The target is an acyl carrier-related protein from a peptide maturation system of Lachnospiraceae, possibly just one domain of it. The binder is a nanobody of 122 residues.

Target: MEKEAIEKWIEEYIENTIHITVDKKISLLDPRNGMLPRDLLQLYFAVESYFGIKFEERNVIDERFDYLCNMVDAIQEKLKKIRTEINTYE

Starting nanobody: QVQLVESGGGLVQAGGSLRLSCAASGSTFSDYNMGWYRQAPGKQRELVAVIFGEDIADYADSVEGRSTISSDNAKNTVYLQLSSLKPEDTAVYYCNARLIGVLYFSDEGRYWGQGTQVTVSS

Folding the sequences together gives this model.
Amino acid sequence: MEKEAIEKWIEEYIENTIHITVDKKISLLDPRNGMLPRDLLQLYFAVESYFGIKFEERNVIDERFDYLCNMVDAIQEKLKKIRTEINTYE
Amino acid sequence: QVQLVESGGGLVQAGGSLRLSCAASGSTFSDYNMGWYRQAPGKQRELVAVIFGEDIADYADSVEGRSTISSDNAKNTVYLQLSSLKPEDTAVYYCNARLIGVLYFSDEGRYWGQGTQVTVSS
């Protein structure tokens, strides 16, 4: 929905819980951000928990979570898909 | 654990507006993401809007552009502003709290209010 609000939530989580300030112009996987693989996994699960979504594809981290903007897009797309399914099939 | 009380429903003419309110009590407001659903006569309950925290809103296609969900965490209250109302918006509107960590579409870990009737006359 509002990509800027989702982006802000993610940045605040990283800063407040992981204790890193990320440069959103480079990959979240880039060592210069200081994120370890376990930190990215922590973020991944925090996103799923907070928004109530589940990313089912196991290779998704490298494709959807490589940049902050791609993570935001993935969240927005998943919420739209789930909402459409709820209102269409039930 | 959490108790939800809706208000603000009523009879309104087509083209009119209503603001629905849902007061939450009995638990920490920050443990939940809030939403609004509706059920029209003879139809299944449908999602209308959901808000994550105070900032991230998601809307059903049928009400996008005509509704605004908002949250006032200080008052433990979530709102649904409906405008440009149509007779097909006639339904019982339900407030919903989803415990963070529970799947968006799941029936588990969800709490519901009693509902408030909205009737839109032509």

Numbering runs sequentially along each chain, without an antibody numbering scheme. The site centers on a helix end and the loop after it, target S49 to I53, flanked by A5 and I6 from the first helix and by the stretch from L79 onward. The nanobody meets it with all three CDR loops and some framework.

All structures and binding changes here come from computation, and none has been observed experimentally. Each variant is built on and compared with the reference, the best design so far.

## Variant 1

Swapping F to L at position 52 and Y to Q at position 59, both in CDR2, gives a large predicted loss. In the reference, binder F52 rests against target Y50, F51 and L79, and the backbone of binder Y59 hydrogen bonds to target R83. The variant has no reliable pose. Leucine may fill the aromatic patch poorly, but either swap could be responsible, and neither is kept.

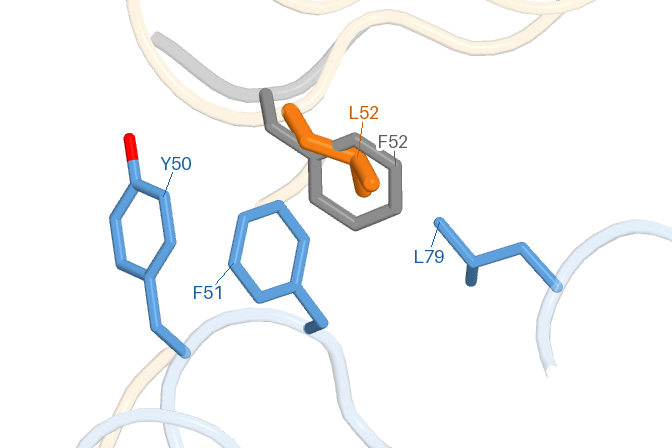
F to L at position 52, overlaid on the reference pose near Y50, F51 and L79, with the old side chain gray, the new one orange and target residues blue. In every panel, a dashed line is a polar contact in that particular model; the text counts only contacts that most of the models share.

## Variant 2

A single CDR3 swap, F to D at position 105, is predicted to stabilize the complex. Aspartate touches the same target residues as the ring did, I82 and I86, while binder I56 gains contact with target W9. A charge beside two isoleucines is no obvious improvement, so the benefit may come from shedding bulk. This becomes the reference.

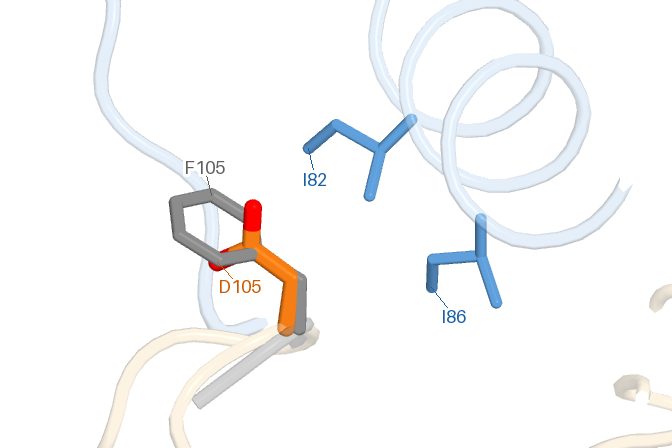
F to D at position 105, with target I82 and I86.

## Variant 3

With V to I at position 50, D to H at position 58 and L to F at position 103, predicted affinity rises. The longer binder I50 reaches target I82, where valine had no steady partner. At position 58, a salt bridge to target R83 and contact with M1 give way to packing on E2, L79 and K80, with hydrogen bonds to E2 and the L79 backbone. Binder F103 extends over target E48 and G52 to K54, whereas leucine met only I53. Any of these could contribute, and all three swaps carry forward.

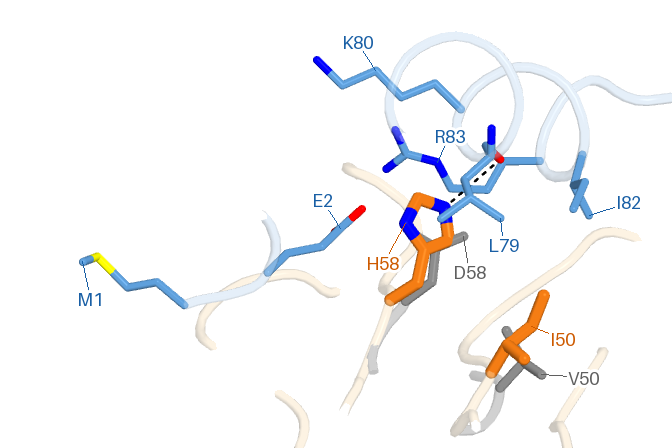
D to H at position 58 and V to I at position 50, with target M1, E2, L79, K80, I82 and R83.

## Variant 4

Swapping N to W at position 33 and Y to W at position 59 is expected to hurt badly, and the variant is dropped. Binder N33, in CDR1, hydrogen bonds to the backbone of target Y50, while Y59 by now has no steady contact. No trustworthy pose emerges. Tryptophan might crowd the spot that suits the small amide, though the swaps cannot be separated.

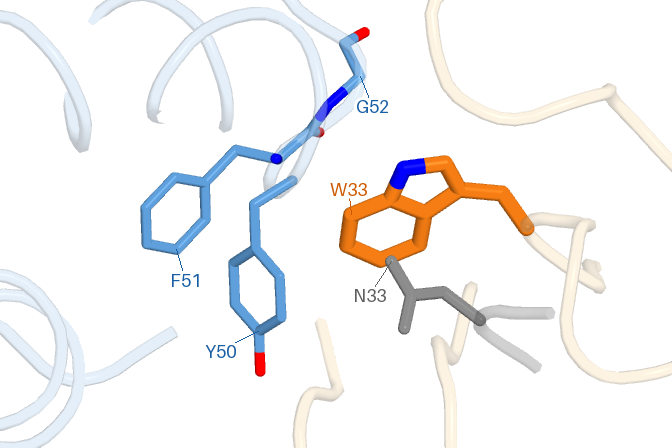
N to W at position 33, with target Y50, F51 and G52.

## Variant 5

The combination of F to V at position 52, R to W at position 98 and Y to I at position 104 is predicted to destabilize the complex severely. Besides the F52 ring, it removes binder R98, which hydrogen bonds to the backbone of target S49 and Y50, and binder Y104, which lies against target F51, G52 and I82. With three contacting side chains changed and no dependable pose, the cause stays open. The reference stands.

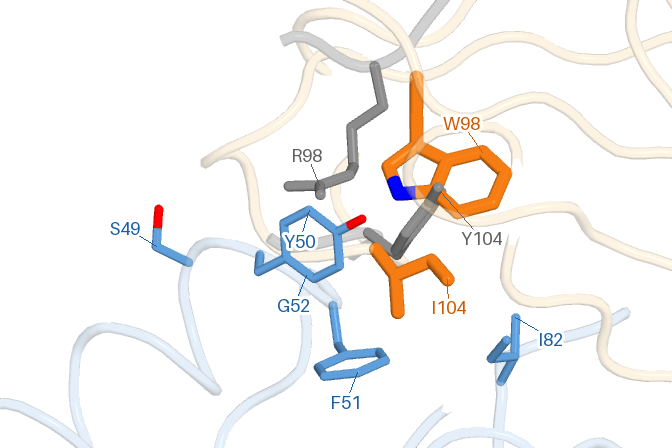
Y to I at position 104 and R to W at position 98, with target S49 to G52 and I82.

## Variant 6

Predicted affinity is essentially unchanged by V to Q at position 102. Both side chains only graze target G52, which suggests that this CDR3 position lies at the rim, where polarity matters little. Neighboring binder G101 adds a hydrogen bond to target S49 without evident benefit. The swap is not adopted.

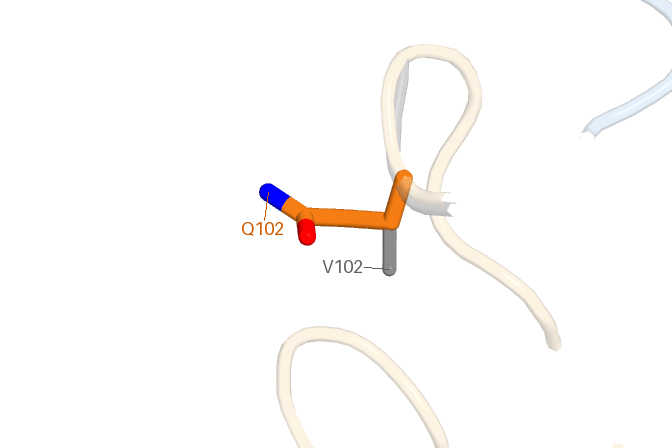
V to Q at position 102, with no target residue near enough to draw.

## Variant 7

Swapping H to I at position 58, R to N at position 98 and I to R at position 100 is expected to reduce affinity sharply. Binder I58 retains only the contact with target L79, and its side chain cannot hydrogen bond. The short N98 loses the target altogether, while R100 leans on target Y50 as isoleucine did. The missing hydrogen bonds are a plausible cause, and the variant is set aside.

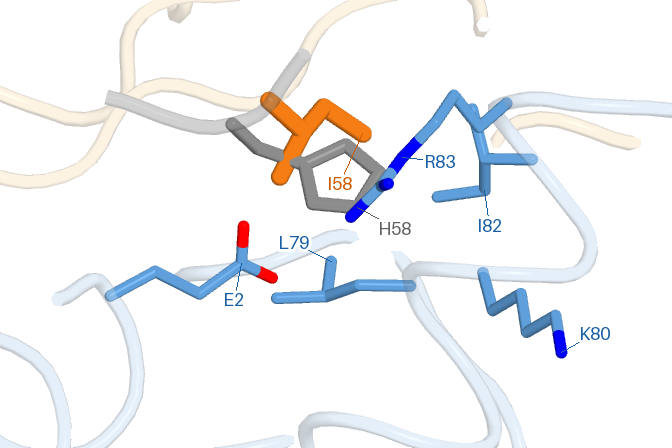
H to I at position 58, with target E2, L79, K80, I82 and R83.

## Variant 8

R to N at position 98, F to L at position 103 and Y to F at position 104 together bring a predicted loss. Binder N98 again lacks a steady contact, L103 loses target E48 and G52, and F104 loses target F51 while keeping its backbone bond to G52. The reference stays. The loss is milder than in variant 7, suggesting that the swap at 98 does not explain all the damage there.

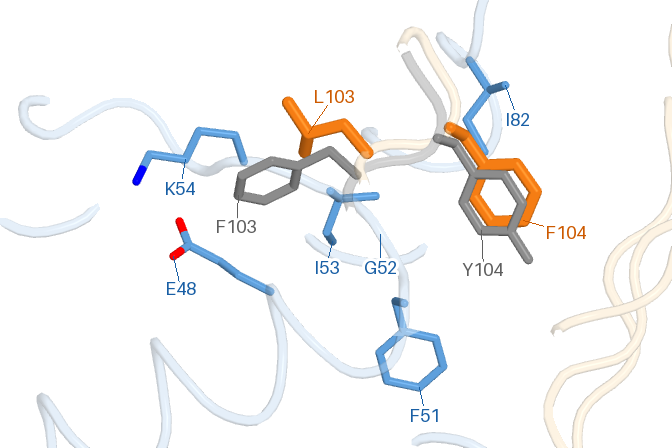
Y to F at position 104 and F to L at position 103, with target E48, F51 to K54 and I82.

## Variant 9

Swapping D to T at position 107 is expected to make little difference. The aspartate has no steady partner, and threonine only brushes target Y89. This part of CDR3 seems peripheral, and the reference keeps D107.

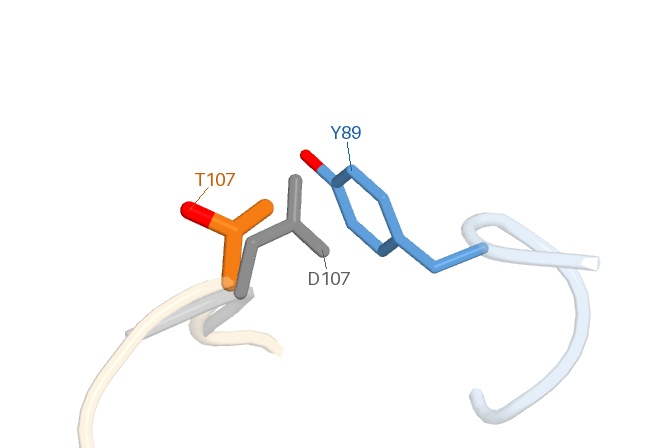
D to T at position 107, with target Y89.

## Variant 10

Predicted affinity falls steeply with G to T at position 101. Binder G101 forms a backbone-to-backbone hydrogen bond with target S49, whereas threonine hardly reaches that residue. Glycine allows close approach and backbone angles that a branched side chain resists, which probably explains the result. Glycine stays.

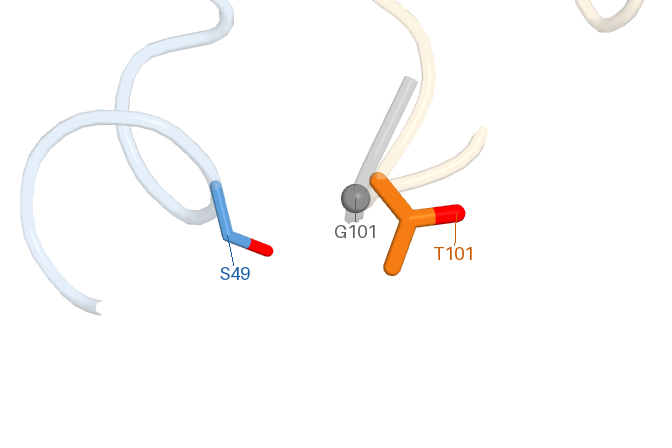
G to T at position 101, with target S49.

## Variant 11

The swap H to D at position 58 gives a large predicted loss. Aspartate recovers the salt bridge to target R83 but gives up histidine's contacts with E2, L79 and K80, and binder F103 and Y104 also lose some packing. A neutral ring that both packs and hydrogen bonds appears worth more than the charge pair. This isolates histidine as a likely contributor to variant 3, and it is retained.

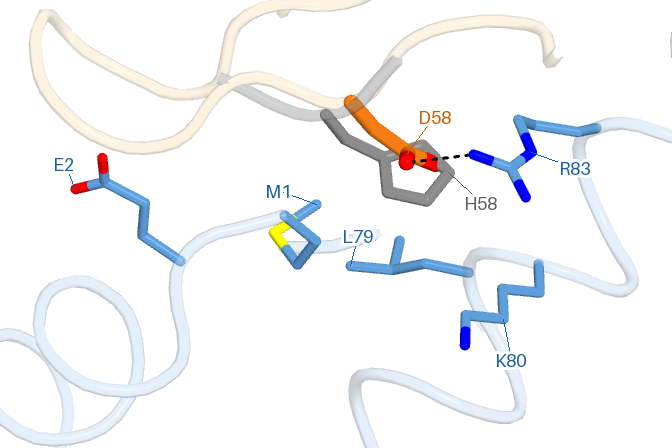
H to D at position 58, with target M1, E2, L79, K80 and R83.

## Variant 12

Pairing V to Q at position 102 with D to G at position 105 is expected to enhance affinity. Binder Q102 only skims target S49 and G52. D105 had no steady contact left, but the G105 backbone hydrogen bonds to target E85. The pose shifts, and framework residues Y37 and R45 also hydrogen bond to E85, while binder Y104 loses target F51.

Since Q102 alone was neutral, glycine is the likelier cause. Removing aspartate may both make room for E85 and relieve repulsion between like charges. Both swaps enter the reference.

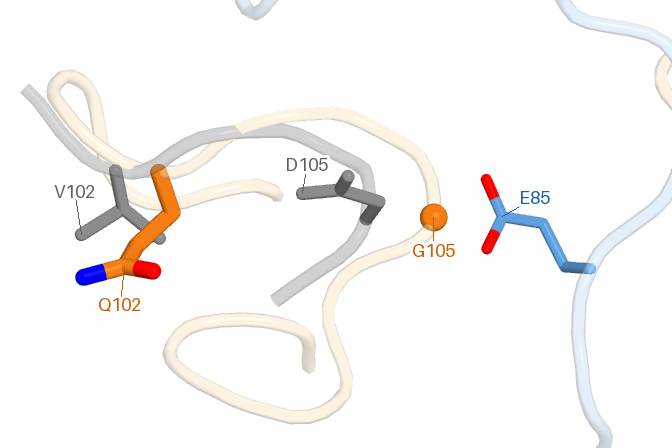
D to G at position 105 and V to Q at position 102, with target E85.

## Variant 13

Swapping N to S at position 33 and I to T at position 100 is predicted to destabilize the complex greatly. Both original residues engage target Y50, one through a hydrogen bond and one through packing. Shorter replacements may loosen both holds, but there is no reliable pose to check. Neither is kept.

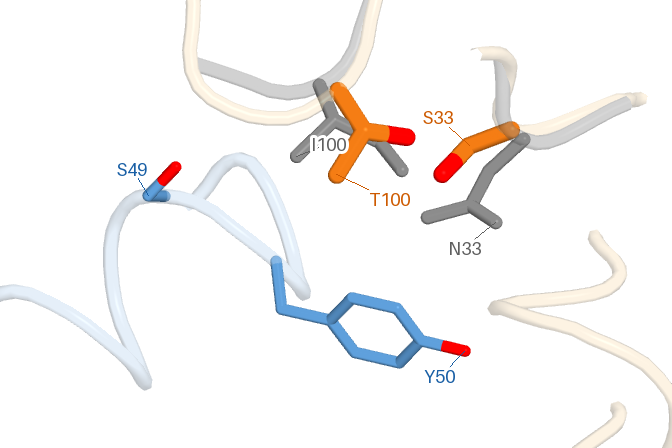
I to T at position 100 and N to S at position 33, overlaid on the reference pose near target S49 and Y50.

## Variant 14

A large predicted loss follows F to L at position 52, F to Y at position 103 and Y to F at position 111. In the reference, binder F103 covers target G52 and K54, while Y111 has no steady contact. The variant cannot be placed with confidence and is dropped. Sharing L52 with variant 1 makes that swap a suspect, without isolating it.

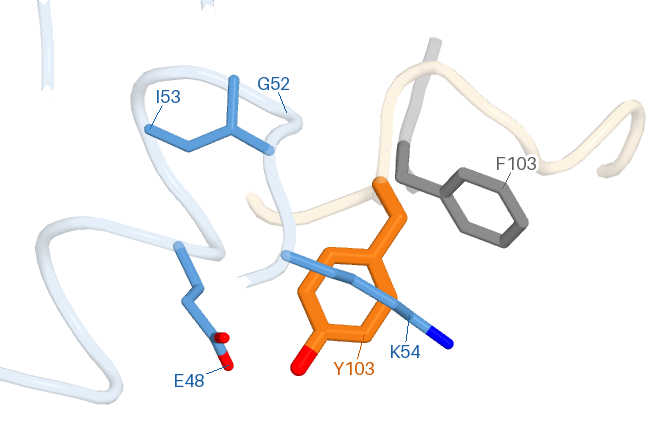
F to Y at position 103, overlaid on the reference pose near target E48 and G52 to K54.

## Variant 15

N to L at position 33 with F to Y at position 103 is expected to hurt severely. Leucine cannot replace asparagine's hydrogen bond to the backbone of target Y50, and tyrosine adds a hydroxyl to the ring lying over target G52 and K54. Without a dependable pose, either remains a possible cause. The reference is unchanged.

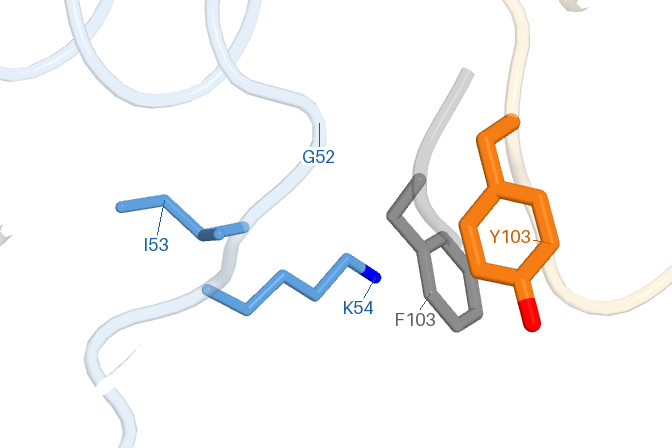
F to Y at position 103, overlaid on the reference pose near target G52, I53 and K54.

## Variant 16

On the present reference, H to D at position 58 makes predicted affinity fall sharply. Aspartate trades target E2, L79 and K80 for M1 and the R83 salt bridge. The pose shifts, and binder Y37 and R45 lose target E85. Histidine stays, and it may help position the whole nanobody as well as making its own contacts.

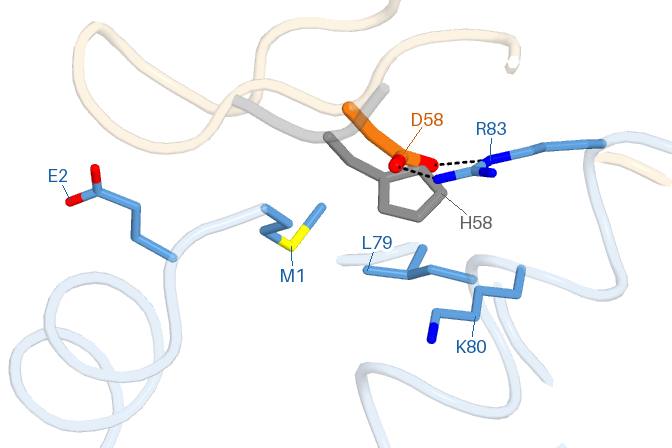
H to D at position 58, with target M1, E2, L79, K80 and R83.

## Variant 17

Swapping G to R at position 53 and Y to N at position 104 is expected to reduce affinity greatly. The backbone of binder G53 hydrogen bonds to target Y50, perhaps leaving little room for arginine, and asparagine lacks the ring that covers target G52 and I82. No credible pose distinguishes these explanations, and neither swap is kept.

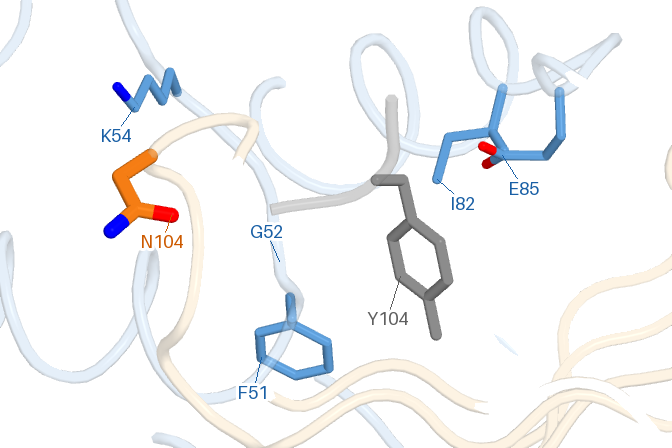
Y to N at position 104, overlaid on the reference pose near target F51, G52, K54, I82 and E85.

## What the target asks of a binder

The best design is variant 12, which carries I50, H58, Q102, F103 and G105. It shows a large predicted gain over the start, with a confidently modelled interface.

Final nanobody: QVQLVESGGGLVQAGGSLRLSCAASGSTFSDYNMGWYRQAPGKQRELVAIIFGEDIAHYADSVEGRSTISSDNAKNTVYLQLSSLKPEDTAVYYCNARLIGQFYGSDEGRYWGQGTQVTVSS

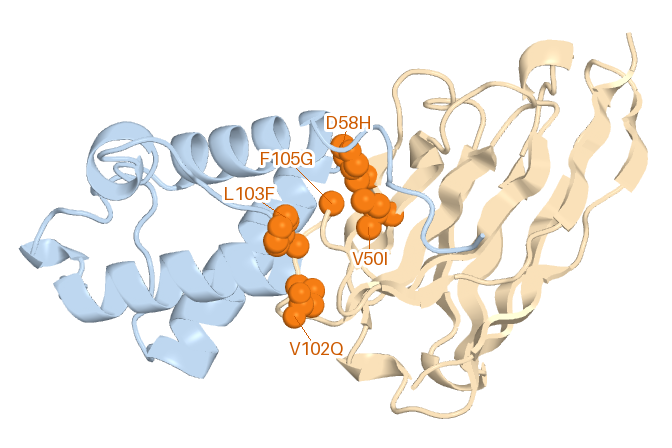
The final complex, with the target pale blue, the binder pale orange and side chains that differ from the start as orange spheres.

The predictions favor hydrogen bonds around target S49 and Y50, supplied by binder N33, R98 and the glycines at 53 and 101. Nonpolar packing surrounds them: binder F52 and I100 on target Y50, I56 against the first helix, F103 and Y104 over G52, and I50 on I82. Most of these positions change only in groups, so their individual importance is uncertain.

The firmest preferences are glycine over threonine at 101 and histidine over aspartate at 58, facing target E2, L79 and K80. Position 105 favors a minimal side chain, apparently letting target E85 meet binder Y37, R45 and R110. Positions 102 and 107 tolerate the polar swaps tried. The predictions argue against crowding the two central glycines, stripping the aromatic rings at 52 and 104, or trading the histidine's contacts for a salt bridge to target R83.